Substitutions in an antibody Fv directed at UPF0127 protein PYRAB11210

The surface that the binder covered on UPF0127 protein PYRAB11210, from Pyrococcus abyssi, consisted mainly of loops rich in aromatic and aliphatic side chains, interspersed with basic residues and adjoined by stretches of strand and helix. All structures and binding outcomes described here were computed, and none was measured.

Target sequence: MGVIINESKSVKWEGKVEIADNFIKRAFGFMLRNPGHALIFILPFETRFNATIHGFFMLKSIDVIFLDSEKTVVDVTTLRPWRIYVPKKAAKYVIEGPVGLRKVLKVEVGDKVEWIT

Starting antibody Fv: VH: QVQLVESGGGVVRPGRSLRLSCAASGFTFSDALMNWVRQAPGKGLEWVAYILFDGYTKYYRDSVKGRFTISRDDSKNTLYLQMNSLRTEDTAVYYCARHPEYDRYPYSSGTVKSVWGLGTTVTVSS VL: DIVMTQSPLSLSVTPGEPASISCRSSQSDPDDDQPLIIDWYLQKPGHSPQLLIYLVFFRASGVPDRFSGSGSGTEYTLKISRVEAEDVGVYYCMQSSGFTLTFGQGTKLEIK

Computed backbone of the complex, before any changes:
Amino acid sequence: MGVIINESKSVKWEGKVEIADNFIKRAFGFMLRNPGHALIFILPFETRFNATIHGFFMLKSIDVIFLDSEKTVVDVTTLRPWRIYVPKKAAKYVIEGPVGLRKVLKVEVGDKVEWIT
Amino acid sequence: QVQLVESGGGVVRPGRSLRLSCAASGFTFSDALMNWVRQAPGKGLEWVAYILFDGYTKYYRDSVKGRFTISRDDSKNTLYLQMNSLRTEDTAVYYCARHPEYDRYPYSSGTVKSVWGLGTTVTVSS
Amino acid sequence: DIVMTQSPLSLSVTPGEPASISCRSSQSDPDDDQPLIIDWYLQKPGHSPQLLIYLVFFRASGVPDRFSGSGSGTEYTLKISRVEAEDVGVYYCMQSSGFTLTFGQGTKLEIK
């Protein structure tokens, strides 16, 4: 069990929170097998283009929160199955979770986010 | 070493049925999204159907809906295409293909590729 | 279904020169001005298709860096910076954003 915290708004989301390997790790199919989990990707560097996420093989939408290297929210979206999303700004961290995560956390661009796994 | 081998093609009259098989080896078949793609003589590629790794989520091109059924048997590493009510326009080489296994985030991996069989020929003629 | 229309359908190129192949989709992604999922394949004479570019932009394993992909909205492009003899064959774009997969008609590339 873990927690994701929007420090700017003093709200949290409690649940299973897992850290994905950022370099070689494949989360391929993980969200299908663990639909209530939040998964945090740590990218090898702050990047916009290579932080592109796809929903190929997905059966359900997910909430996605993009954070820069300072853990400041730079973009937020709900990714539909069979879609691609290029973030609006460069990200270092990407939080993927069940639809509703972004509402519970009340995330907006500029907010600071932390987590405990 | 990754390999897909199709079988079951042949020559049949319109209205008949054929069942195609595709034997897979060298990868974890149960994790793969699998496709049938066909190519009529002298024509371009035409997607026919795919099936997800859950074995239940299936999609078909409109012209084969209700006539063709894609299925998989993960215990045998085998993909199937049951083709009923065949028409002359179904004449083609039928390829078994593993859809590319995209990385979650497309950086640095260099490992994304697709895998195709050599095809099996289906000829529907009177 | 999303229809993919390729142009040109045939292309004859002098070795060492650039080539460009376009695909136009009948629809665009209605959300957030994002591209469709577009892959590019090459079918060399007598062979099964092979993946060149996936997710619009990214080269598949073993594909030389002279191949590149781009696009958004309804327009998608495959470029070859310097054509070589081994590049002959038929190029296809394929979309998968509509839950069904559709190929373009193909573009035959030949050497002058």

Numbering is sequential along each chain. Binder residues are always prefixed VH or VL, and unprefixed residues belong to the target. Each round introduced substitutions into the incumbent, the best design so far.

Given VH L33M + VH P106K in the first round, the model expected binding that was probably diminished, and the starting design was kept. The methionine lay against F56, F57 and W82, as the leucine had, while the lysine formed a backbone hydrogen bond with N50. Nearby in CDR-H3, VH R104 lost I53 and VH Y105 lost A51 and T52, which may have offset that bond.

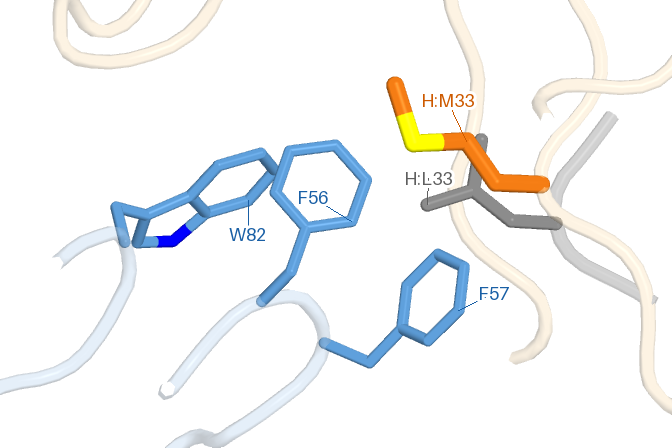
VH L33M beside F56, F57 and W82, with the old side chain in gray, the new in orange and target residues in blue. Only one of the repeated predictions is pictured each time, with dashes for its possible hydrogen bonds; a bond that most other predictions lack is treated as absent in the text.

When introduced in round two, VL Q34V + VL S97V had little predicted effect on binding and was not retained. The CDR-L1 glutamine had contacted Y85 and V86 and bonded to the V86 backbone, whereas valine, lacking a polar side chain, rested on R83 in a shifted pose. VL position 97 remained peripheral.

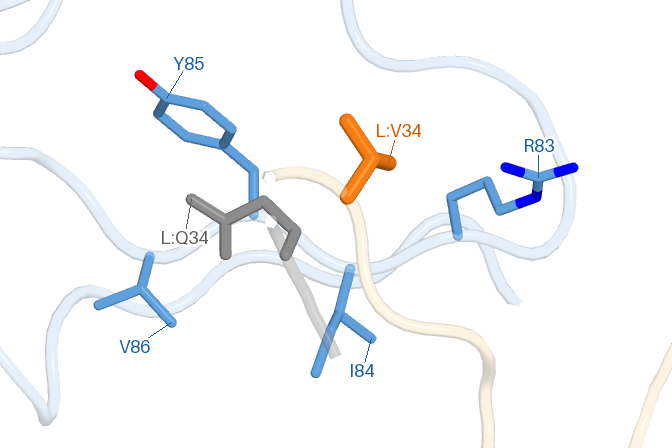
VL Q34V with R83, I84, Y85 and V86.

In comparison to the incumbent, the round three binder carrying VH Y50E + VH R104K + VL F57K showed a large loss of predicted affinity. The replaced aromatics had covered W82 and F49, and the arginine had combined a salt bridge to E96 with a hydrogen bond to the H54 backbone. Charged groups plausibly suited those aromatic patches poorly, but the variant could not be placed reliably and no single cause could be assigned.

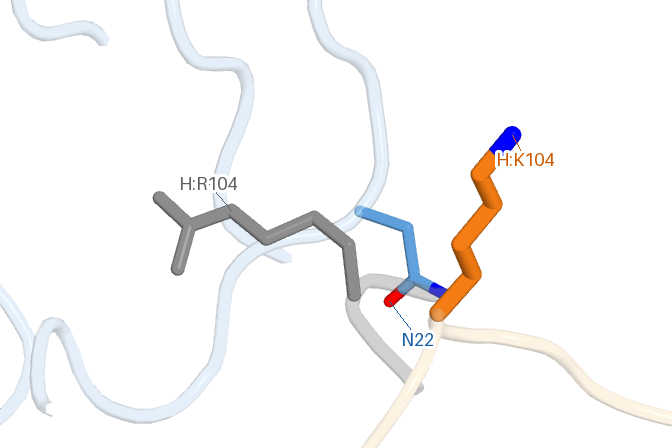
VH R104K near N22, with the old binder superimposed on the new pose.

In round four, the VH H99V + VH Y107M variant was modelled as a worse binder than the incumbent. Valine preserved the histidine's contact with F56. Methionine kept P44 and N50 and reached F45, but gave up L43 and the tyrosine's hydrogen bond to the N22 backbone. VH R104 also lost its bond to H54, suggesting a wider disturbance of CDR-H3.

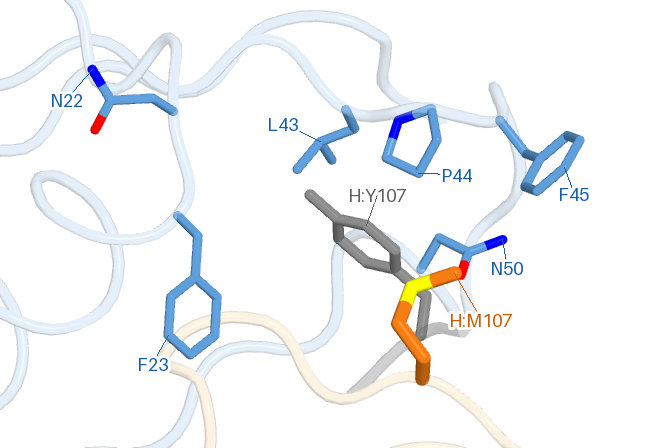
VH Y107M among N22, L43, P44, F45 and N50.

With VH F53V + VH D54W + VH D103T + VL F99V in round five, predicted affinity fell sharply. Previously VH F53 had lain against L32 and F57, VH D54 had grazed L59, VH D103 had bonded through its backbone to H54, and VL F99 had met W82. No dependable pose emerged to explain the loss.

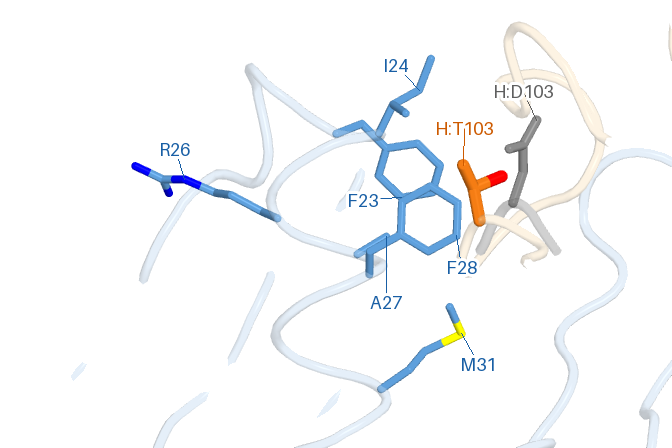
VH D103T with F23, R26, A27 and F28.

Given VH L33G + VH T57N + VH E101Q + VH S109D in round six, the model expected essentially unaltered binding, so the starting design remained the incumbent. Glycine surrendered most of the leucine's aromatic contacts, but VH Y50 gained F56 and F57, perhaps in compensation. The asparagine settled against L59, while the glutamine and aspartate made little or no contact.

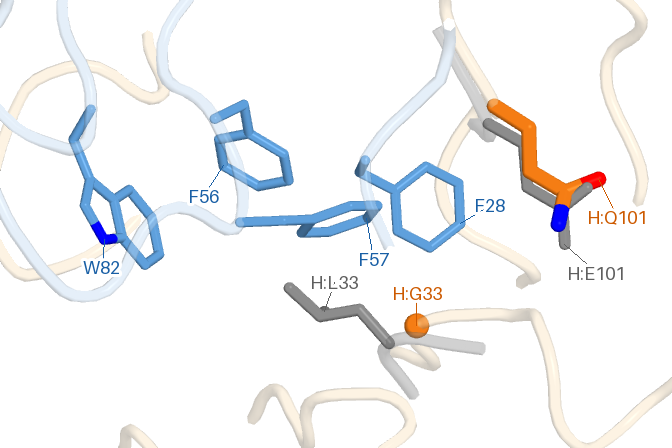
VH L33G and VH E101Q with F28, F56, F57 and W82.

When introduced in round seven, VH L33M + VH P106K + VH S108G slightly improved predicted binding, giving a new incumbent. The methionine again matched the leucine's contacts, and VH Y107 exchanged P44 for packing and a hydrogen bond at T52. Only VH S108G distinguished this variant from that of round one. Since neither the glycine nor the lysine touched the target steadily, the benefit probably arose through loop conformation.

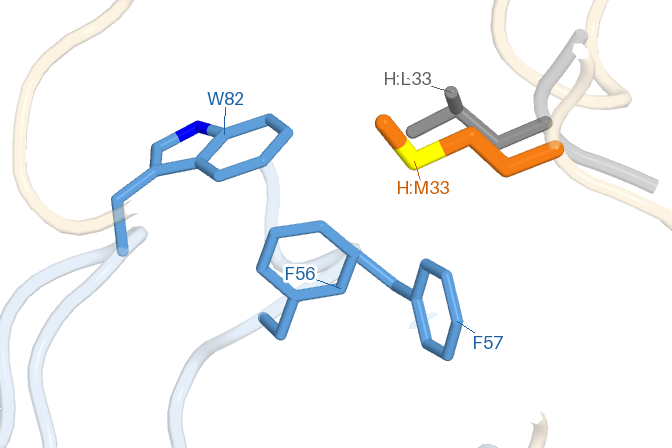
VH L33M against F56, F57 and W82.

Compared with this incumbent, the round eight binder carrying VH M33L + VH D103P showed no appreciable change in predicted affinity and was set aside. Leucine held F56 and F57 but not W82. Proline reached K25 where the aspartate had lacked a steady partner, while VH Y107 lost N50 and T52.

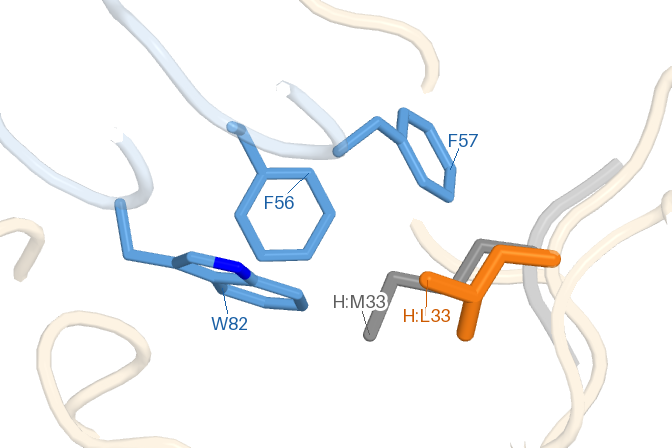
VH M33L beside F56, F57 and W82.

In round nine, the VH E101N + VL P35L + VL L36D + VL G98E variant was predicted to be a far better binder and became the incumbent. Replacing the CDR-L1 proline supplied a backbone amide hydrogen, and VL L35 now paired with the I84 backbone while still packing there. VL D36 formed a salt bridge with R83, where leucine had merely brushed I84. VL E98 gained contact with W82, and VH N101 stayed marginal. Better complementarity to the W82 to I84 segment was a plausible explanation, although the pose shifted and no substitution was tested alone.

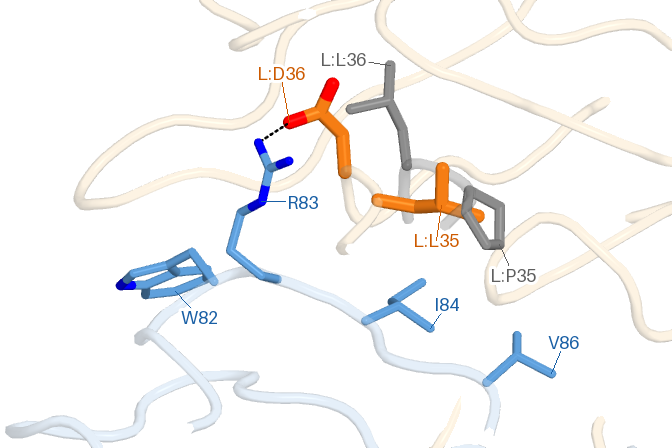
VL P35L and VL L36D with W82, R83, I84 and V86.

With VH D103E + VH V112I in round ten, computed affinity rose slightly, and both substitutions were carried forward. Glutamate kept the aspartate's backbone hydrogen bond to H54, and VH position 112 had no steady partner before or after. The contacts did not explain the gain.

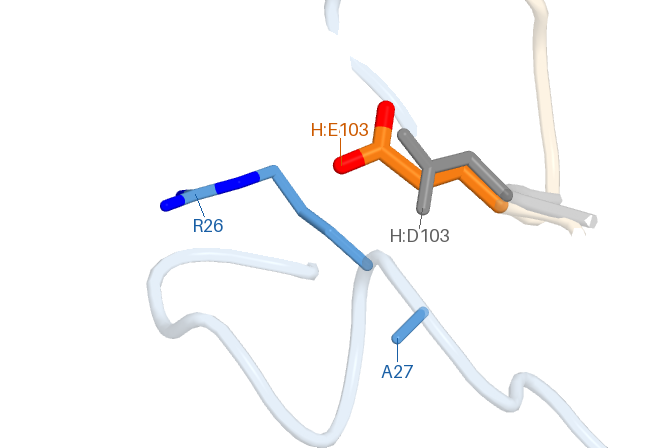
VH D103E near R26 and A27.

Given VH N101Q + VH Y107P + VL D33E + VL F99P in round eleven, the model expected diminished binding. VH P107 traded packing on L43 and P44 for a backbone bond to N50, and VL P99 lost F57 and W82. VL E33 left Y85 for a salt bridge with K88, while VH Q101 made no stable contact. VH Y105 also withdrew from F41, A51 and I53, so reduced hydrophobic burial may have outweighed the new polar contacts.

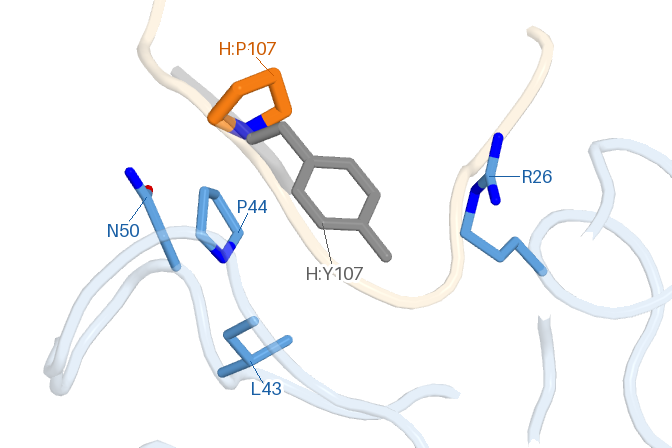
VH Y107P with R26, L43, P44 and N50.

When introduced in round twelve, VL D33E + VL F58N impaired predicted binding. The glutamate again exchanged Y85 for K88. In CDR-L2, the phenylalanine had covered F49 and T52, whereas the small polar asparagine only grazed N50. Either change could have been responsible, and the K88 salt bridge was evidently insufficient to compensate.

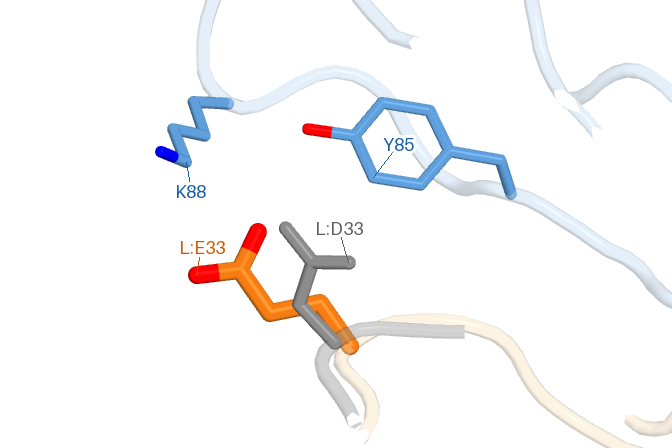
VL D33E with Y85 and K88.

Relative to the incumbent, the round thirteen binder carrying VH F53S + VH G110D + VL F58Y showed about the same predicted affinity and was not adopted. Tyrosine preserved ring packing on F49 and added hydrogen bonds to its backbone and to T52. Serine relinquished most contact with F28 and M31, and the aspartate found no partner, so gains and losses may have cancelled.

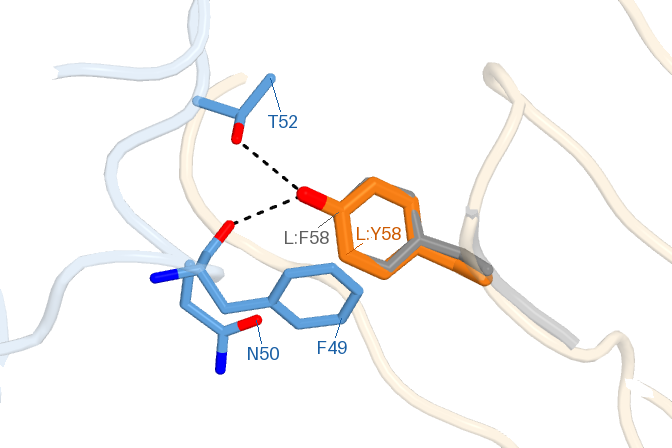
VL F58Y beside F49, N50 and T52.

In round fourteen, the VL L35V + VL D36M + VL F99P variant was computed to bind worse than the incumbent. Valine kept the backbone pairing with I84 but lacked the leucine's backbone bond to R83. Methionine removed the salt bridge to R83, and proline abandoned F57 and W82. This round alone could not apportion the loss.

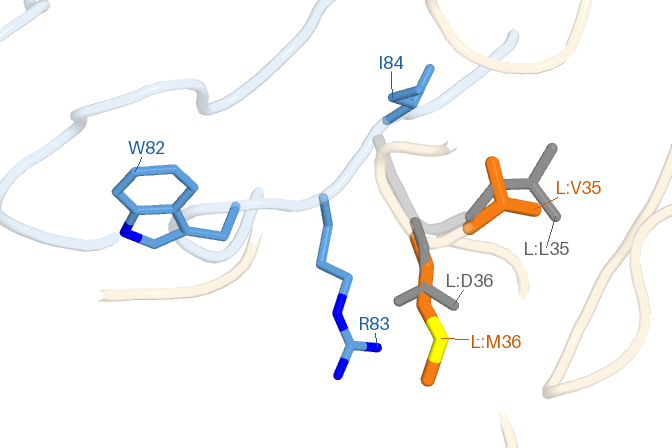
VL L35V and VL D36M with W82, R83 and I84.

With VH Y102W + VL F99S in round fifteen, modelled affinity fell. Tryptophan contacted H54 and F56 just as tyrosine had, gaining no partner for its extra bulk. Serine lost the phenylalanine's hold on F57 and W82, and VH Y50 also parted from F57. The effects of the larger ring and the small polar residue could not be separated.

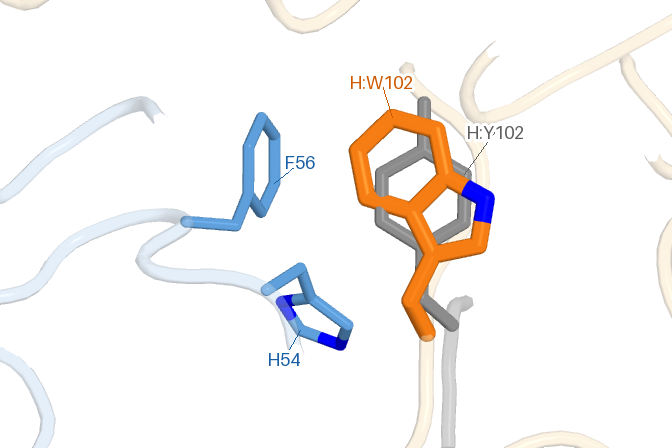
VH Y102W against H54 and F56.

Given VH K106P + VL D32E + VL D36M + VL F99P in round sixteen, the model expected weaker binding. VH P106, having no amide hydrogen, lost the backbone bond with N50. VL E32 conserved the aspartate's charge but not its salt bridges to R80 and R83. The other substitutions again loosened contact with R83, F57 and W82, and the pose moved.

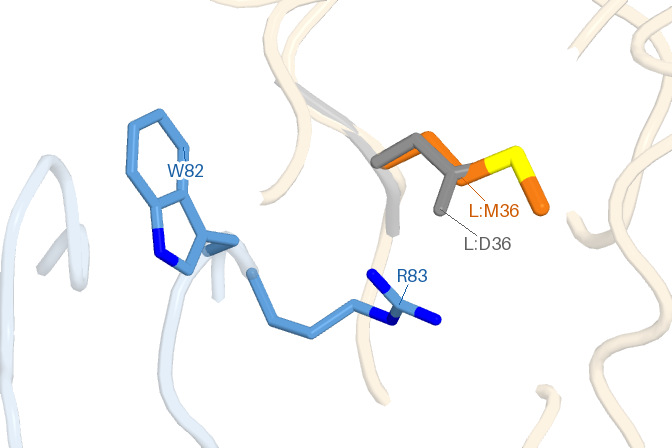
VL D36M near W82 and R83.

When introduced in round seventeen, VL D36M + VL F99P had little effect on predicted binding, and the incumbent stood. The salt bridge to R83 and the packing on F57 and W82 disappeared, as did the salt bridges of VL D32, although VL D31 engaged R80, possibly in compensation. Tolerance of this pair implicated VL L35V in round fourteen, and VH K106P or VL D32E in round sixteen, at least in those combinations.

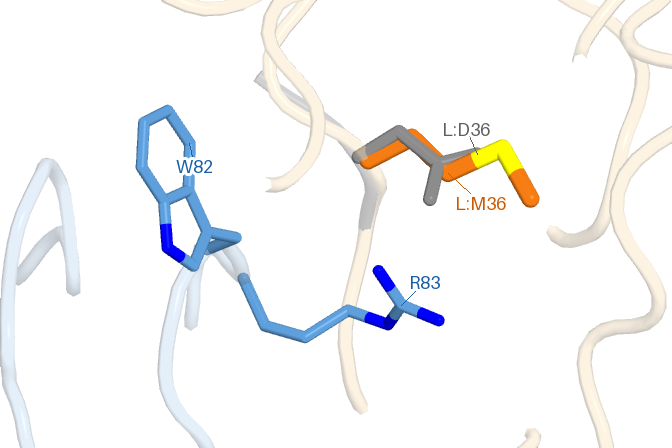
VL D36M with W82 and R83.

In comparison to the incumbent, the round eighteen binder carrying VH N101V + VL E98V showed no clear change in predicted affinity and was not kept. VH V101 packed against F28, which asparagine had only skimmed, while VL V98 touched W82 as lightly as glutamate had. Neither position appeared to require a polar side chain.

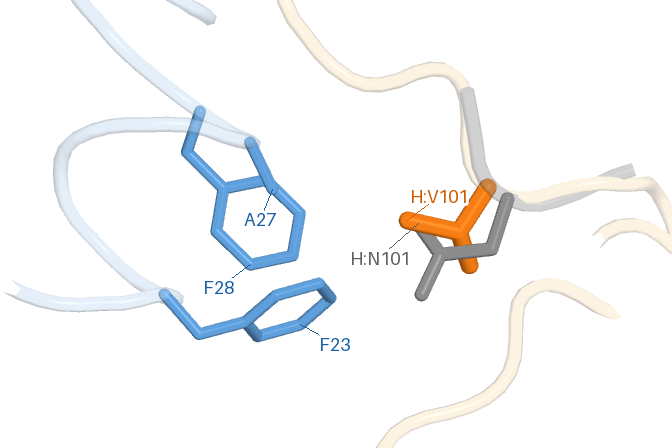
VH N101V near F23, A27 and F28.

In round nineteen, the VH E103Q + VH K106F + VL S96W variant was predicted to bind about as well as the incumbent, which was retained. The backbone bonds to H54 and N50 survived both CDR-H3 replacements. Phenylalanine spread across L43, P44, F45 and T47, and tryptophan added F57 to the serine's F56 and W82. However, VH Y107 lost L43 and VH M33 lost F56, suggesting that the larger rings partly displaced existing packing.

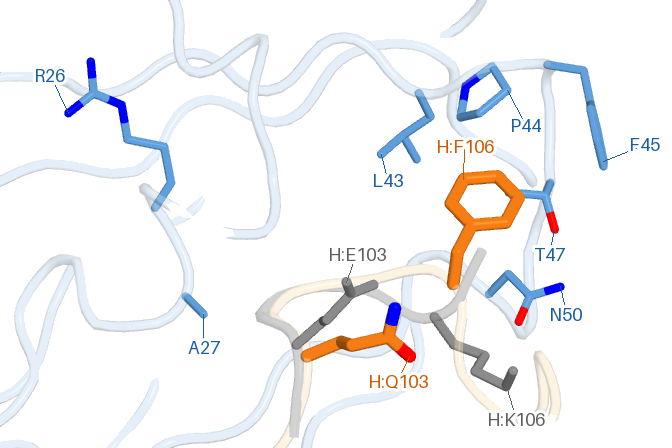
VH K106F and VH E103Q with R26, L43, P44, F45, T47 and N50.

The best design overall was therefore that of round ten, predicted to bind far better than the start through a confidently modelled interface. It carried VH L33M + VH E101N + VH D103E + VH P106K + VH S108G + VH V112I together with VL P35L + VL L36D + VL G98E.

Final sequence: VH: QVQLVESGGGVVRPGRSLRLSCAASGFTFSDAMMNWVRQAPGKGLEWVAYILFDGYTKYYRDSVKGRFTISRDDSKNTLYLQMNSLRTEDTAVYYCARHPNYERYKYGSGTIKSVWGLGTTVTVSS VL: DIVMTQSPLSLSVTPGEPASISCRSSQSDPDDDQLDIIDWYLQKPGHSPQLLIYLVFFRASGVPDRFSGSGSGTEYTLKISRVEAEDVGVYYCMQSSEFTLTFGQGTKLEIK

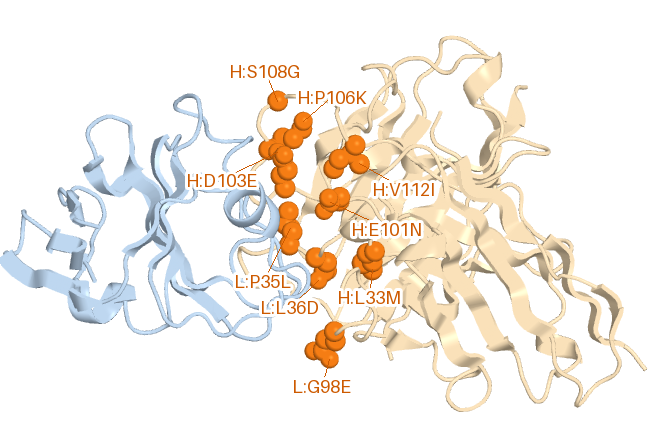
The final complex, with the target in pale blue, the binder in pale orange and side chains differing from the start as orange spheres.

The predictions favored a binder anchored by CDR-H3, with VH R104 and VH Y105 lying against F41 and I53 while bonding to E96, and tyrosines at VH 102 and 107. Hydrophobic residues at VH 33, 50 and 52 and VL 37 covered F56, F57 and W82, and aromatic rings at VL 57 and 58 covered F49. The largest predicted gain accompanied a CDR-L1 that paired with the I84 backbone through leucine at VL 35 and offered aspartate to the basic R80 and R83 region, although VL D36 and VL F99 were jointly replaceable. The predictions disfavored combinations that replaced VH R104 or VH Y107, removed the rings facing F49, lengthened the aspartates at VL 32 or 33, or put valine at VL 35. Added aromatic bulk brought no predicted advantage in the combinations tried.